# Tuning a nanobody against a Helicobacter DUF4333 protein

A phenylalanine projects from a loop of the target, a DUF4333 domain-containing protein from Helicobacter, and rests against a nanobody's framework and CDR2. The structures and outcomes in this ranked series of variants are all computed from models of the complex, not measured.

Target sequence: MKKLGAFVMSVVVTGMLSGCFDSTPSCDNKVITQHLNDVLTELYKNVATFSLSEYKTERVDDNAKKVTCQAKISVTAFGQTNTDILRYTAQNTGKDIEVEILDD

Starting nanobody: QVQLQESGGGLVQPGGSLRLSCAASGFFLSLPTQNWVRQAPEKGLEWVSAISLPKGLTYYKDSVKGRFTVSRDNAKNTLYLQMNSLKPEDAAQYYCAKASDDSPDEFDYRGQGTQVTVSS

Here is the predicted structure of the unmutated complex.
Amino acid sequence: MKKLGAFVMSVVVTGMLSGCFDSTPSCDNKVITQHLNDVLTELYKNVATFSLSEYKTERVDDNAKKVTCQAKISVTAFGQTNTDILRYTAQNTGKDIEVEILDD
Amino acid sequence: QVQLQESGGGLVQPGGSLRLSCAASGFFLSLPTQNWVRQAPEKGLEWVSAISLPKGLTYYKDSVKGRFTVSRDNAKNTLYLQMNSLKPEDAAQYYCAKASDDSPDEFDYRGQGTQVTVSS
Repeated sequence: MKKLGAFVMSVVVTGMLSGCFDSTPSCDNKVITQHLNDVLTELYKNVATFSLSEYKTERVDDNAKKVTCQAKISVTAFGQTNTDILRYTAQNTGKDIEVEILDD
Repeated sequence: QVQLQESGGGLVQPGGSLRLSCAASGFFLSLPTQNWVRQAPEKGLEWVSAISLPKGLTYYKDSVKGRFTVSRDNAKNTLYLQMNSLKPEDAAQYYCAKASDDSPDEFDYRGQGTQVTVSS
């Protein structure tokens, strides 16, 4: 049927297997952390710069397929850098993974 | 649409304290930073302090560091500036603001402001 070749098929199968999970995501999953970075990049634009590290799990809700997470965030603005803990959630909705940054 | 209403200014003696409030509407507290700026008579607009999302990291002009504290209460949609050890140099009209999208040195969404007067 589809003749992608043996080399290409191993890459395709790996990608498809990743997309088949119906489980609660982990806080340091690259899809989630890239999405978080994209959201923060759009938020800060030209006003501040930031970096994220030290991802940790705060709480898991397997029924909702939702995890509550922490990450260290360093934010540089006005010539000054400050660091704090960013809390966020990641939820597998069945279609995609939704990431939401939490207020204090 | 953002509307801002500053309050809490007044007359104090040097060394006194005031707490300014900025009642905000719309998406103001959802912006990456919220700022306090001030303007003394015949002077330009001067940045004083900022607080940033997501957690509330704070930033201060050197001359107010250690004397002023910026904070916010998301439930009340309000930004605060606690001013202690006030000096005559702090006398100004105070505004809450966001930084302009076009220039980080310009500020938008000012309300009417609140006057702080420091007299000996």

Numbering is sequential along each chain, rather than by an antibody scheme.

That phenylalanine, Phe78, meets binder Trp47, Ala50 and Tyr59. Binder residues 57 to 60 follow a target strand, while binder Pro32 and Leu53 lean on the helix bearing target Leu43 and Tyr44. Each trial mutates the working design, the best variant so far, and is judged against it.

## Trial 1: L57V

L57V comes out behind in the prediction. Binder Leu57 lies across target Val75, Asn82, Thr83 and Asp84. The shorter, beta-branched valine may cover these strands less well, but the variant cannot be placed reliably.

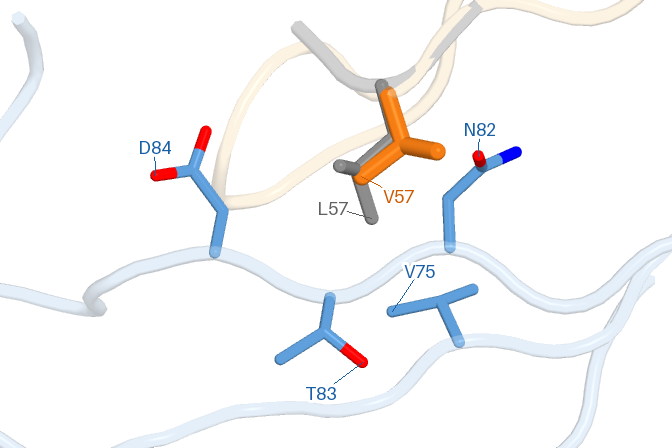
L57V overlaid on the earlier pose, with the old side chain gray, the new one orange, and target Val75, Asn82, Thr83 and Asp84 blue. Throughout, dashed lines are the polar contacts of just the one model drawn; a bond that most other predictions lack is treated as absent in the text.

## Trial 2: K55L, G56L, L57K

With K55L, G56L and L57K, predicted affinity is lower. The binder loses a lysine beside target Asp84 and Asp104, a flexible glycine, and the leucine against target Val75. Any of these could matter, and no dependable model shows the new contacts.

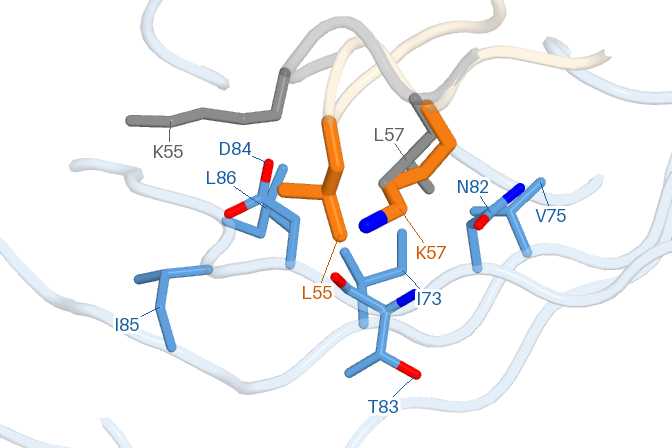
K55L and L57K overlaid on the earlier pose, near target Val75 and Asn82 through Leu86.

## Trial 3: P32W, D101Y

Pairing P32W with D101Y is expected to reduce affinity. Binder Pro32 sits against target Leu43 and Tyr44, and the backbone of binder Asp101 hydrogen-bonds to target Asn46. Large rings might crowd either spot, though the variant's placement is uncertain.

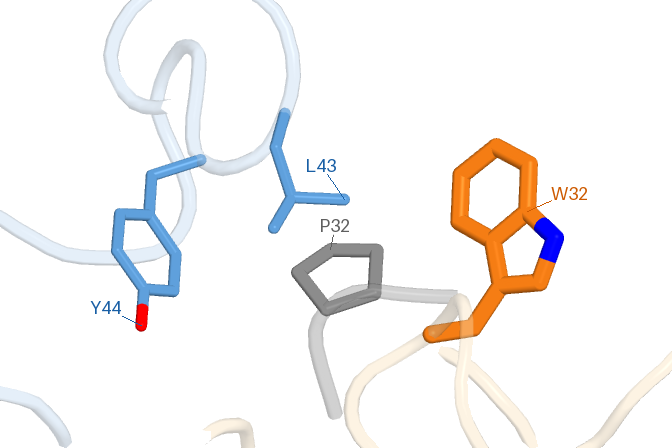
P32W overlaid on the earlier pose, beside target Leu43 and Tyr44.

## Trial 4: D102Y, D105Y

D102Y and D105Y come out ahead in the prediction, and both enter the working design. Neither CDR3 aspartate has a steady target contact. Binder Tyr102 only grazes target Asn46, but Tyr105 settles against target Phe78, as does binder Pro104. An aromatic ring plausibly suits that phenylalanine better than a carboxylate.

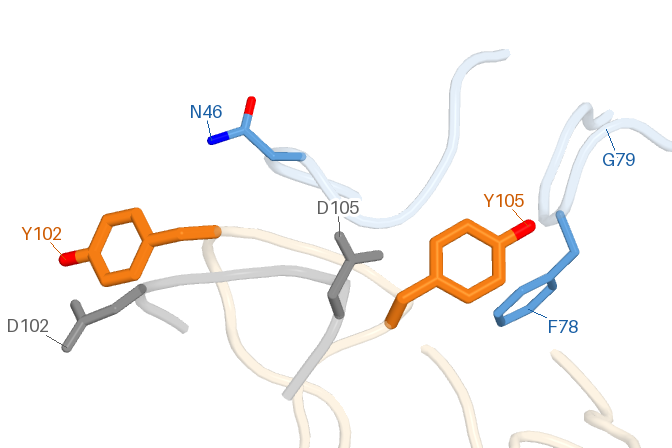
D105Y and D102Y near target Asn46, Phe78 and Gly79, with the old binder overlaid on the new pose.

## Trial 5: L53F

Predicted affinity is higher with L53F, which is carried forward. In the working design, binder Leu53 touches target Phe7. Phenylalanine instead reaches target Leu43, Leu86 and Asp103, keeping the backbone hydrogen bond to Tyr44. Its broader ring may better fill the space between helix and strand.

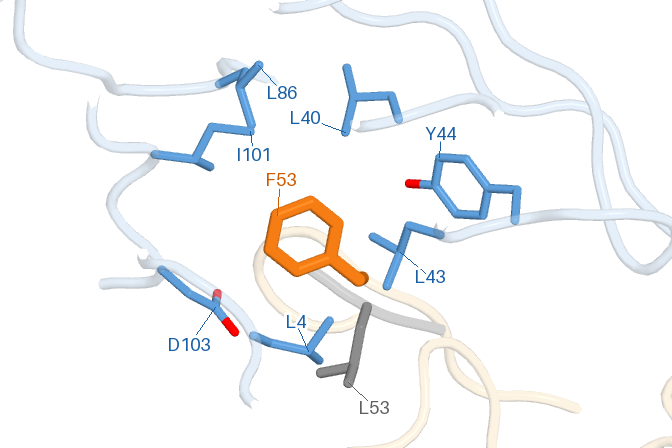
L53F among target Leu40, Leu43, Tyr44, Leu86 and Asp103.

## Trial 6: S30Y, P32W, Y102H

Together, S30Y, P32W and Y102H lower predicted affinity. Binder Tyr30 meets target Lys3, and Trp32 extends beyond proline's footprint to target Val47, Ala48, Ala77 and Phe78. However, the binder shifts: its Phe53 loses target Leu43, Leu86 and the Tyr44 bond, and His102 lacks the backbone bond that Tyr102 now makes to target Asn46. New contacts may not repay the displacement of existing ones.

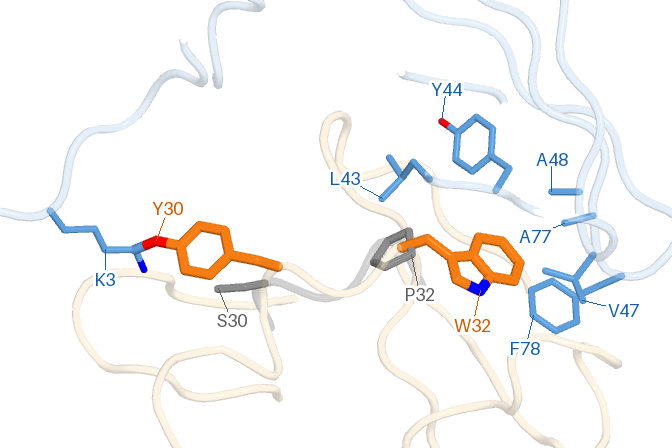
P32W and S30Y with target Lys3, Leu43, Tyr44, Val47 and Phe78.

## Trial 7: Y102D

Y102D leaves predicted affinity about the same, so tyrosine stays. The binder's backbone hydrogen bond from this position to target Asn46 fades to a glancing touch. Since restoring aspartate matters so little, D105Y probably supplies the gain in trial 4.

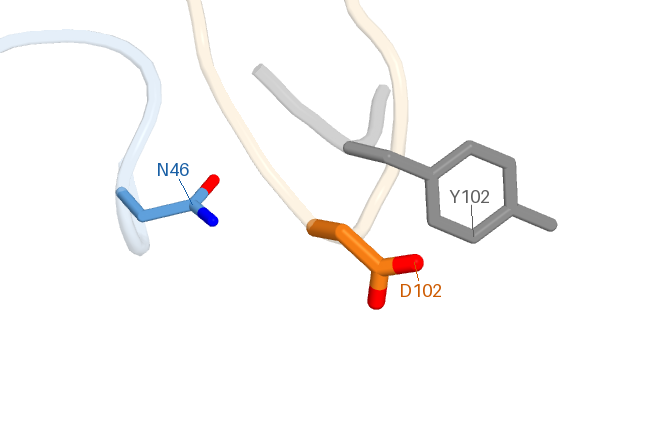
Y102D beside target Asn46.

## Trial 8: F53R, A99S

F53R with A99S finishes about level in the prediction and is not adopted. Binder Arg53 trades the ring's contacts for target Phe7 but preserves the backbone bond to Tyr44. Binder Ser99 touches target Val47, as alanine does. Position 53 appears to accept quite different side chains.

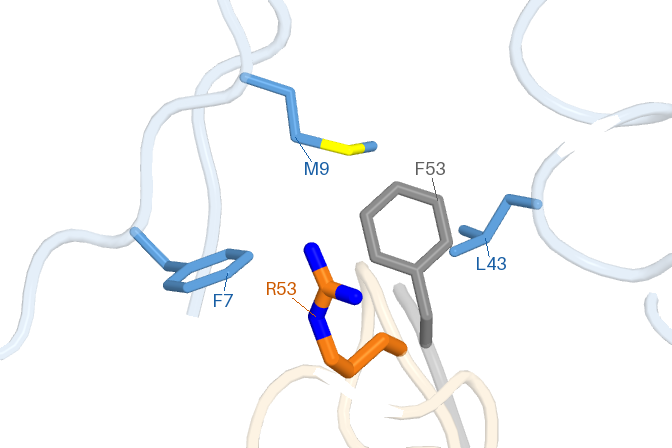
F53R near target Phe7, Met9 and Leu43, with the old binder overlaid on the new pose.

## Trial 9: F53R, D101E, Y102D

F53R, D101E and Y102D make little difference to predicted affinity, and the working design stands. Binder Arg53 retains the backbone bond to target Tyr44, while binder positions 101 and 102 lose theirs to target Asn46. Those bonds may be dispensable, or binder Pro54 may compensate by moving onto target Leu40, Leu86 and Ile101.

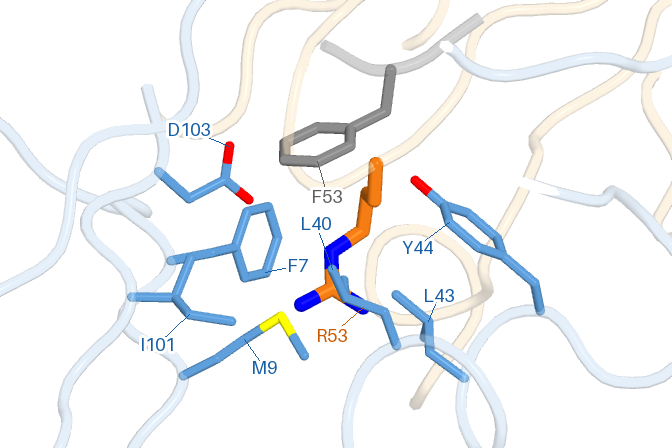
F53R among target Phe7, Leu40, Leu43, Tyr44 and Ile101.

## Trial 10: S100H

S100H is essentially neutral in the prediction and is set aside. Binder Ser100 merely brushes target Asn46 and Val47, and histidine brushes only Val47. Binder Asp101 loses its backbone bond to Asn46, again without an evident penalty.

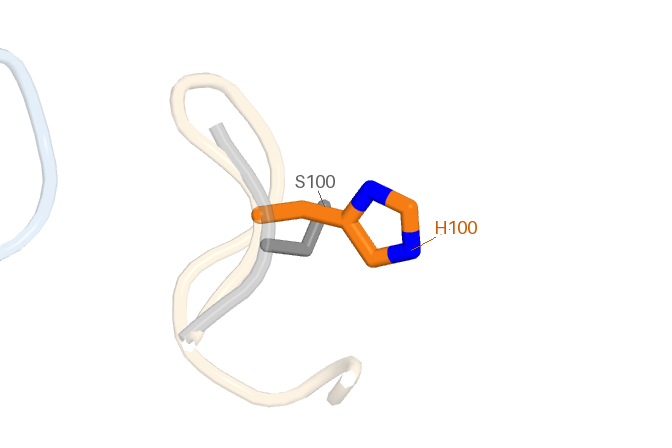
S100H, with no target residue close enough to draw.

## Trial 11: P54Y

P54Y is expected to reduce affinity. Binder Pro54 touches target Ile73, whereas tyrosine reaches target Leu43, Leu86 and Ile101 and hydrogen-bonds to the Leu102 backbone. Meanwhile, binder Phe53 loses target Leu86 and its bond to Tyr44. The adjacent rings may compete for room, and proline's rigidity may help shape CDR2.

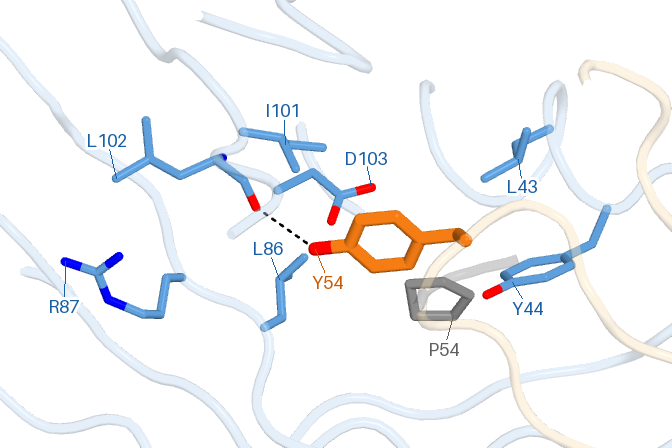
P54Y near target Leu43, Leu86, Ile101 and Leu102, with the old binder overlaid on the new pose.

## Trial 12: L29S, F53R, A99S

L29S, F53R and A99S are together expected to enhance affinity, and all join the working design. Binder Arg53 again takes up target Phe7 and keeps the Tyr44 bond. Binder Thr33 joins Ser99 against target Val47, and binder Pro54 exchanges target Ile73 for Leu40 and Leu86.

Only L29S separates this variant from the neutral one in trial 8, so it appears to tip the balance in this background. Neither leucine nor serine at binder position 29 steadily touches the target, so direct contacts do not explain why.

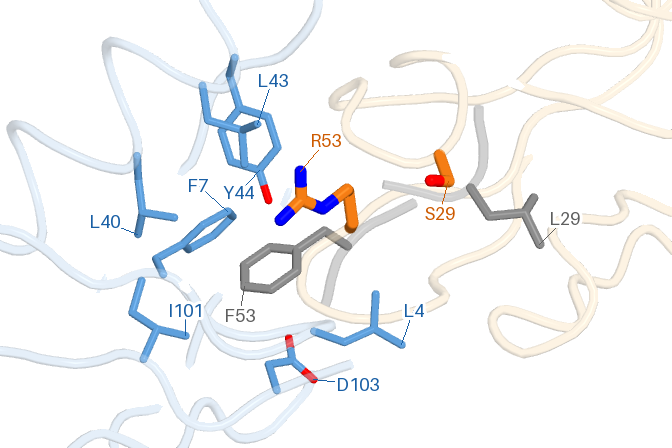
F53R and L29S, with target Phe7, Leu40, Leu43 and Tyr44.

## Trial 13: K55Y

K55Y falls far behind in the prediction. Binder Lys55 lies against target Asp84, hydrogen-bonds to the Ile85 backbone and forms a salt bridge with Asp103. Tyrosine touches target Leu86 and Asp103 and bonds to the Arg87 and Leu102 backbones, but carries no charge. Losing the salt bridge probably hurts, as may the departure of binder Pro54 from target Leu40 and Leu86.

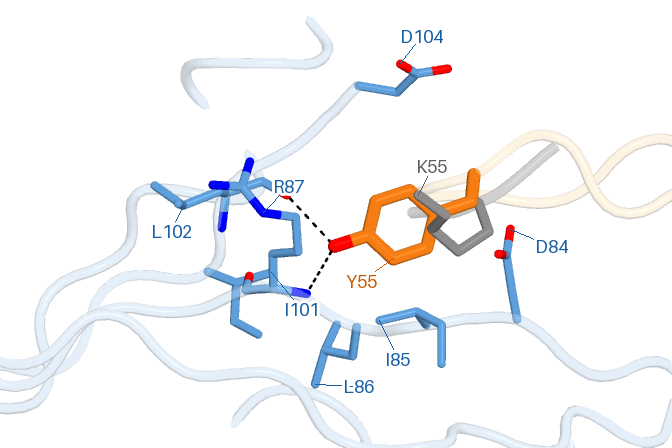
K55Y beside target Asp84 through Arg87 and Leu102.

## Trial 14: P54A, L57F

Predicted affinity is much lower with P54A and L57F. Binder Pro54 nestles among target Phe7, Leu40, Leu86 and Ile101, while alanine meets only Tyr44. Binder Phe57 adds target Thr83 and Asp84 to leucine's contacts, but binder Arg53 loses its Tyr44 bond. Leaving the hydrophobic cluster is a likely cost, although neither mutation is tested alone.

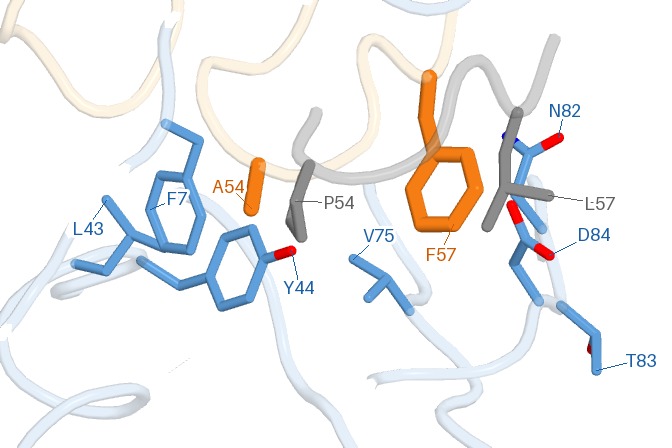
P54A and L57F with target Phe7, Tyr44, Val75 and Asn82 through Asp84.

## Trial 15: T33F, A50F, K55Y

Combining T33F, A50F and K55Y is expected to reduce affinity sharply. Binder Phe33 adds target Tyr44 and Ala48 to its Val47 contact, and binder Phe50 meets target Ala77 as well as Phe78. As in trial 13, the salt bridge disappears and binder Pro54 leaves target Leu40 and Leu86. K55Y could account for the drop, leaving the phenylalanines' own effects unknown.

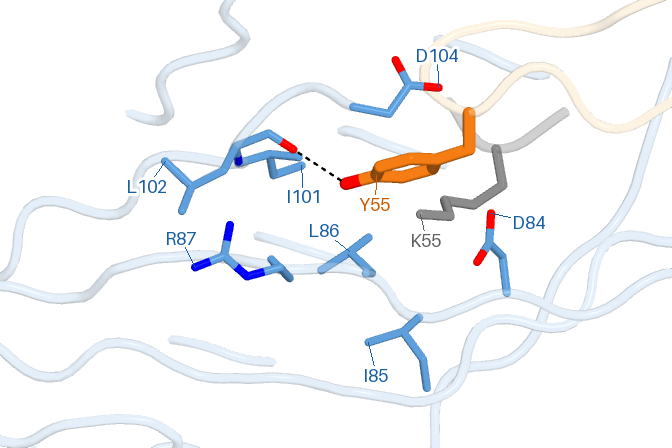
K55Y near target Asp84, Ile85, Leu86 and Leu102.

## Trial 16: P54E, T58K, Y102F

The variant with P54E, T58K and Y102F comes out far behind in the prediction. Binder Lys58 keeps the backbone bond to target Asn82, and Phe102, like tyrosine, skims target Asn46. Binder Glu54 abandons the hydrophobic cluster for target Tyr44, while binder Arg53 loses its bond there. A carboxylate probably suits the cluster poorly, though its effect is not isolated.

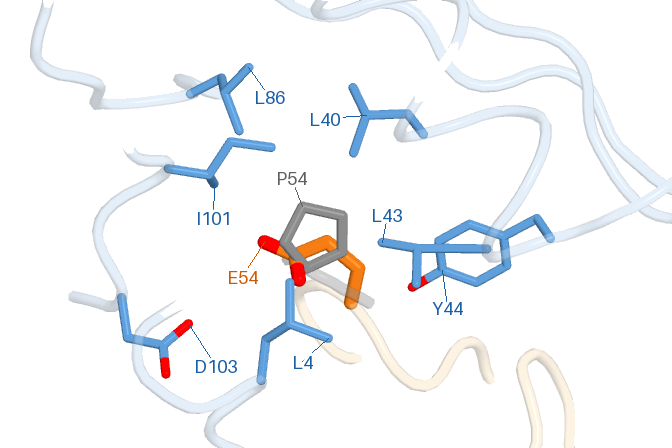
P54E among target Leu40, Tyr44, Leu86 and Ile101.

## Trial 17: R53L, K55N, S103Y

R53L, K55N and S103Y give much lower predicted affinity. Binder Leu53 swaps target Phe7 for Leu43, and binder Tyr103 loses serine's faint touch on target Asn46. Binder Asn55 hydrogen-bonds with target Asp84, Ile85, Asp103 and Asp104, but cannot form a salt bridge. This fits a preference for positive charge there, although the other mutations may contribute.

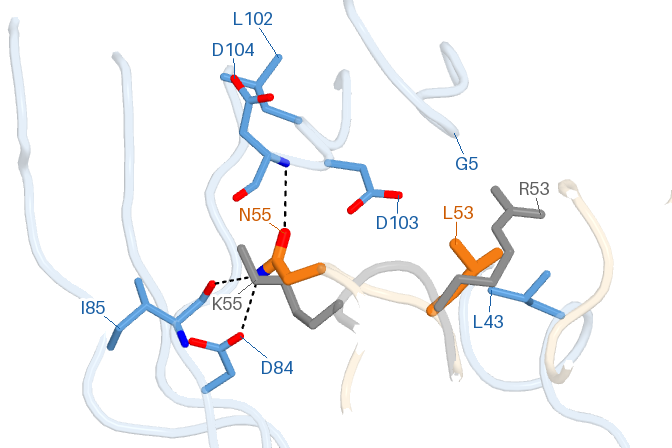
K55N and R53L with target Leu43, Asp84, Ile85, Asp103 and Asp104.

## The final design

The best design is that of trial 12, which carries L29S, L53R, A99S, D102Y and D105Y relative to the start. Its predicted affinity is far higher than the starting nanobody's, and its interface is modelled with confidence.

Final nanobody: QVQLQESGGGLVQPGGSLRLSCAASGFFSSLPTQNWVRQAPEKGLEWVSAISRPKGLTYYKDSVKGRFTVSRDNAKNTLYLQMNSLKPEDAAQYYCAKSSDYSPYEFDYRGQGTQVTVSS

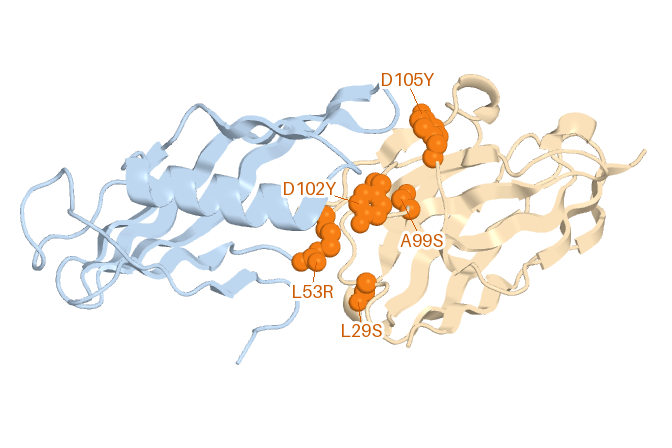
The final complex, with the target pale blue, the binder pale orange and side chains that differ from the start as orange spheres.

## What this target wants from a binder

The predictions favor an aromatic, nonpolar surround for target Phe78, supplied by binder Trp47, Ala50, Tyr59, Pro104 and Tyr105. In CDR2, they favor compact Pro54 against the hydrophobic cluster, positive Lys55 near target Asp84 and Asp103, and Leu57 across the strands. Binder position 53 accepts phenylalanine or arginine, with its backbone bonded to target Tyr44, and the backbones of binder Thr58 and Tyr60 hold target Asn82 and Gln80.

Binder positions 100 and 102 appear tolerant, and serine is favored over leucine at 29 in the final background. The changes to avoid are replacing Pro54, removing the charge at 55, shortening Leu57 and, less certainly, putting tryptophan at 32. A larger side chain that reaches more of this target tends to fare worse in the predictions when it dislodges its CDR2 neighbours.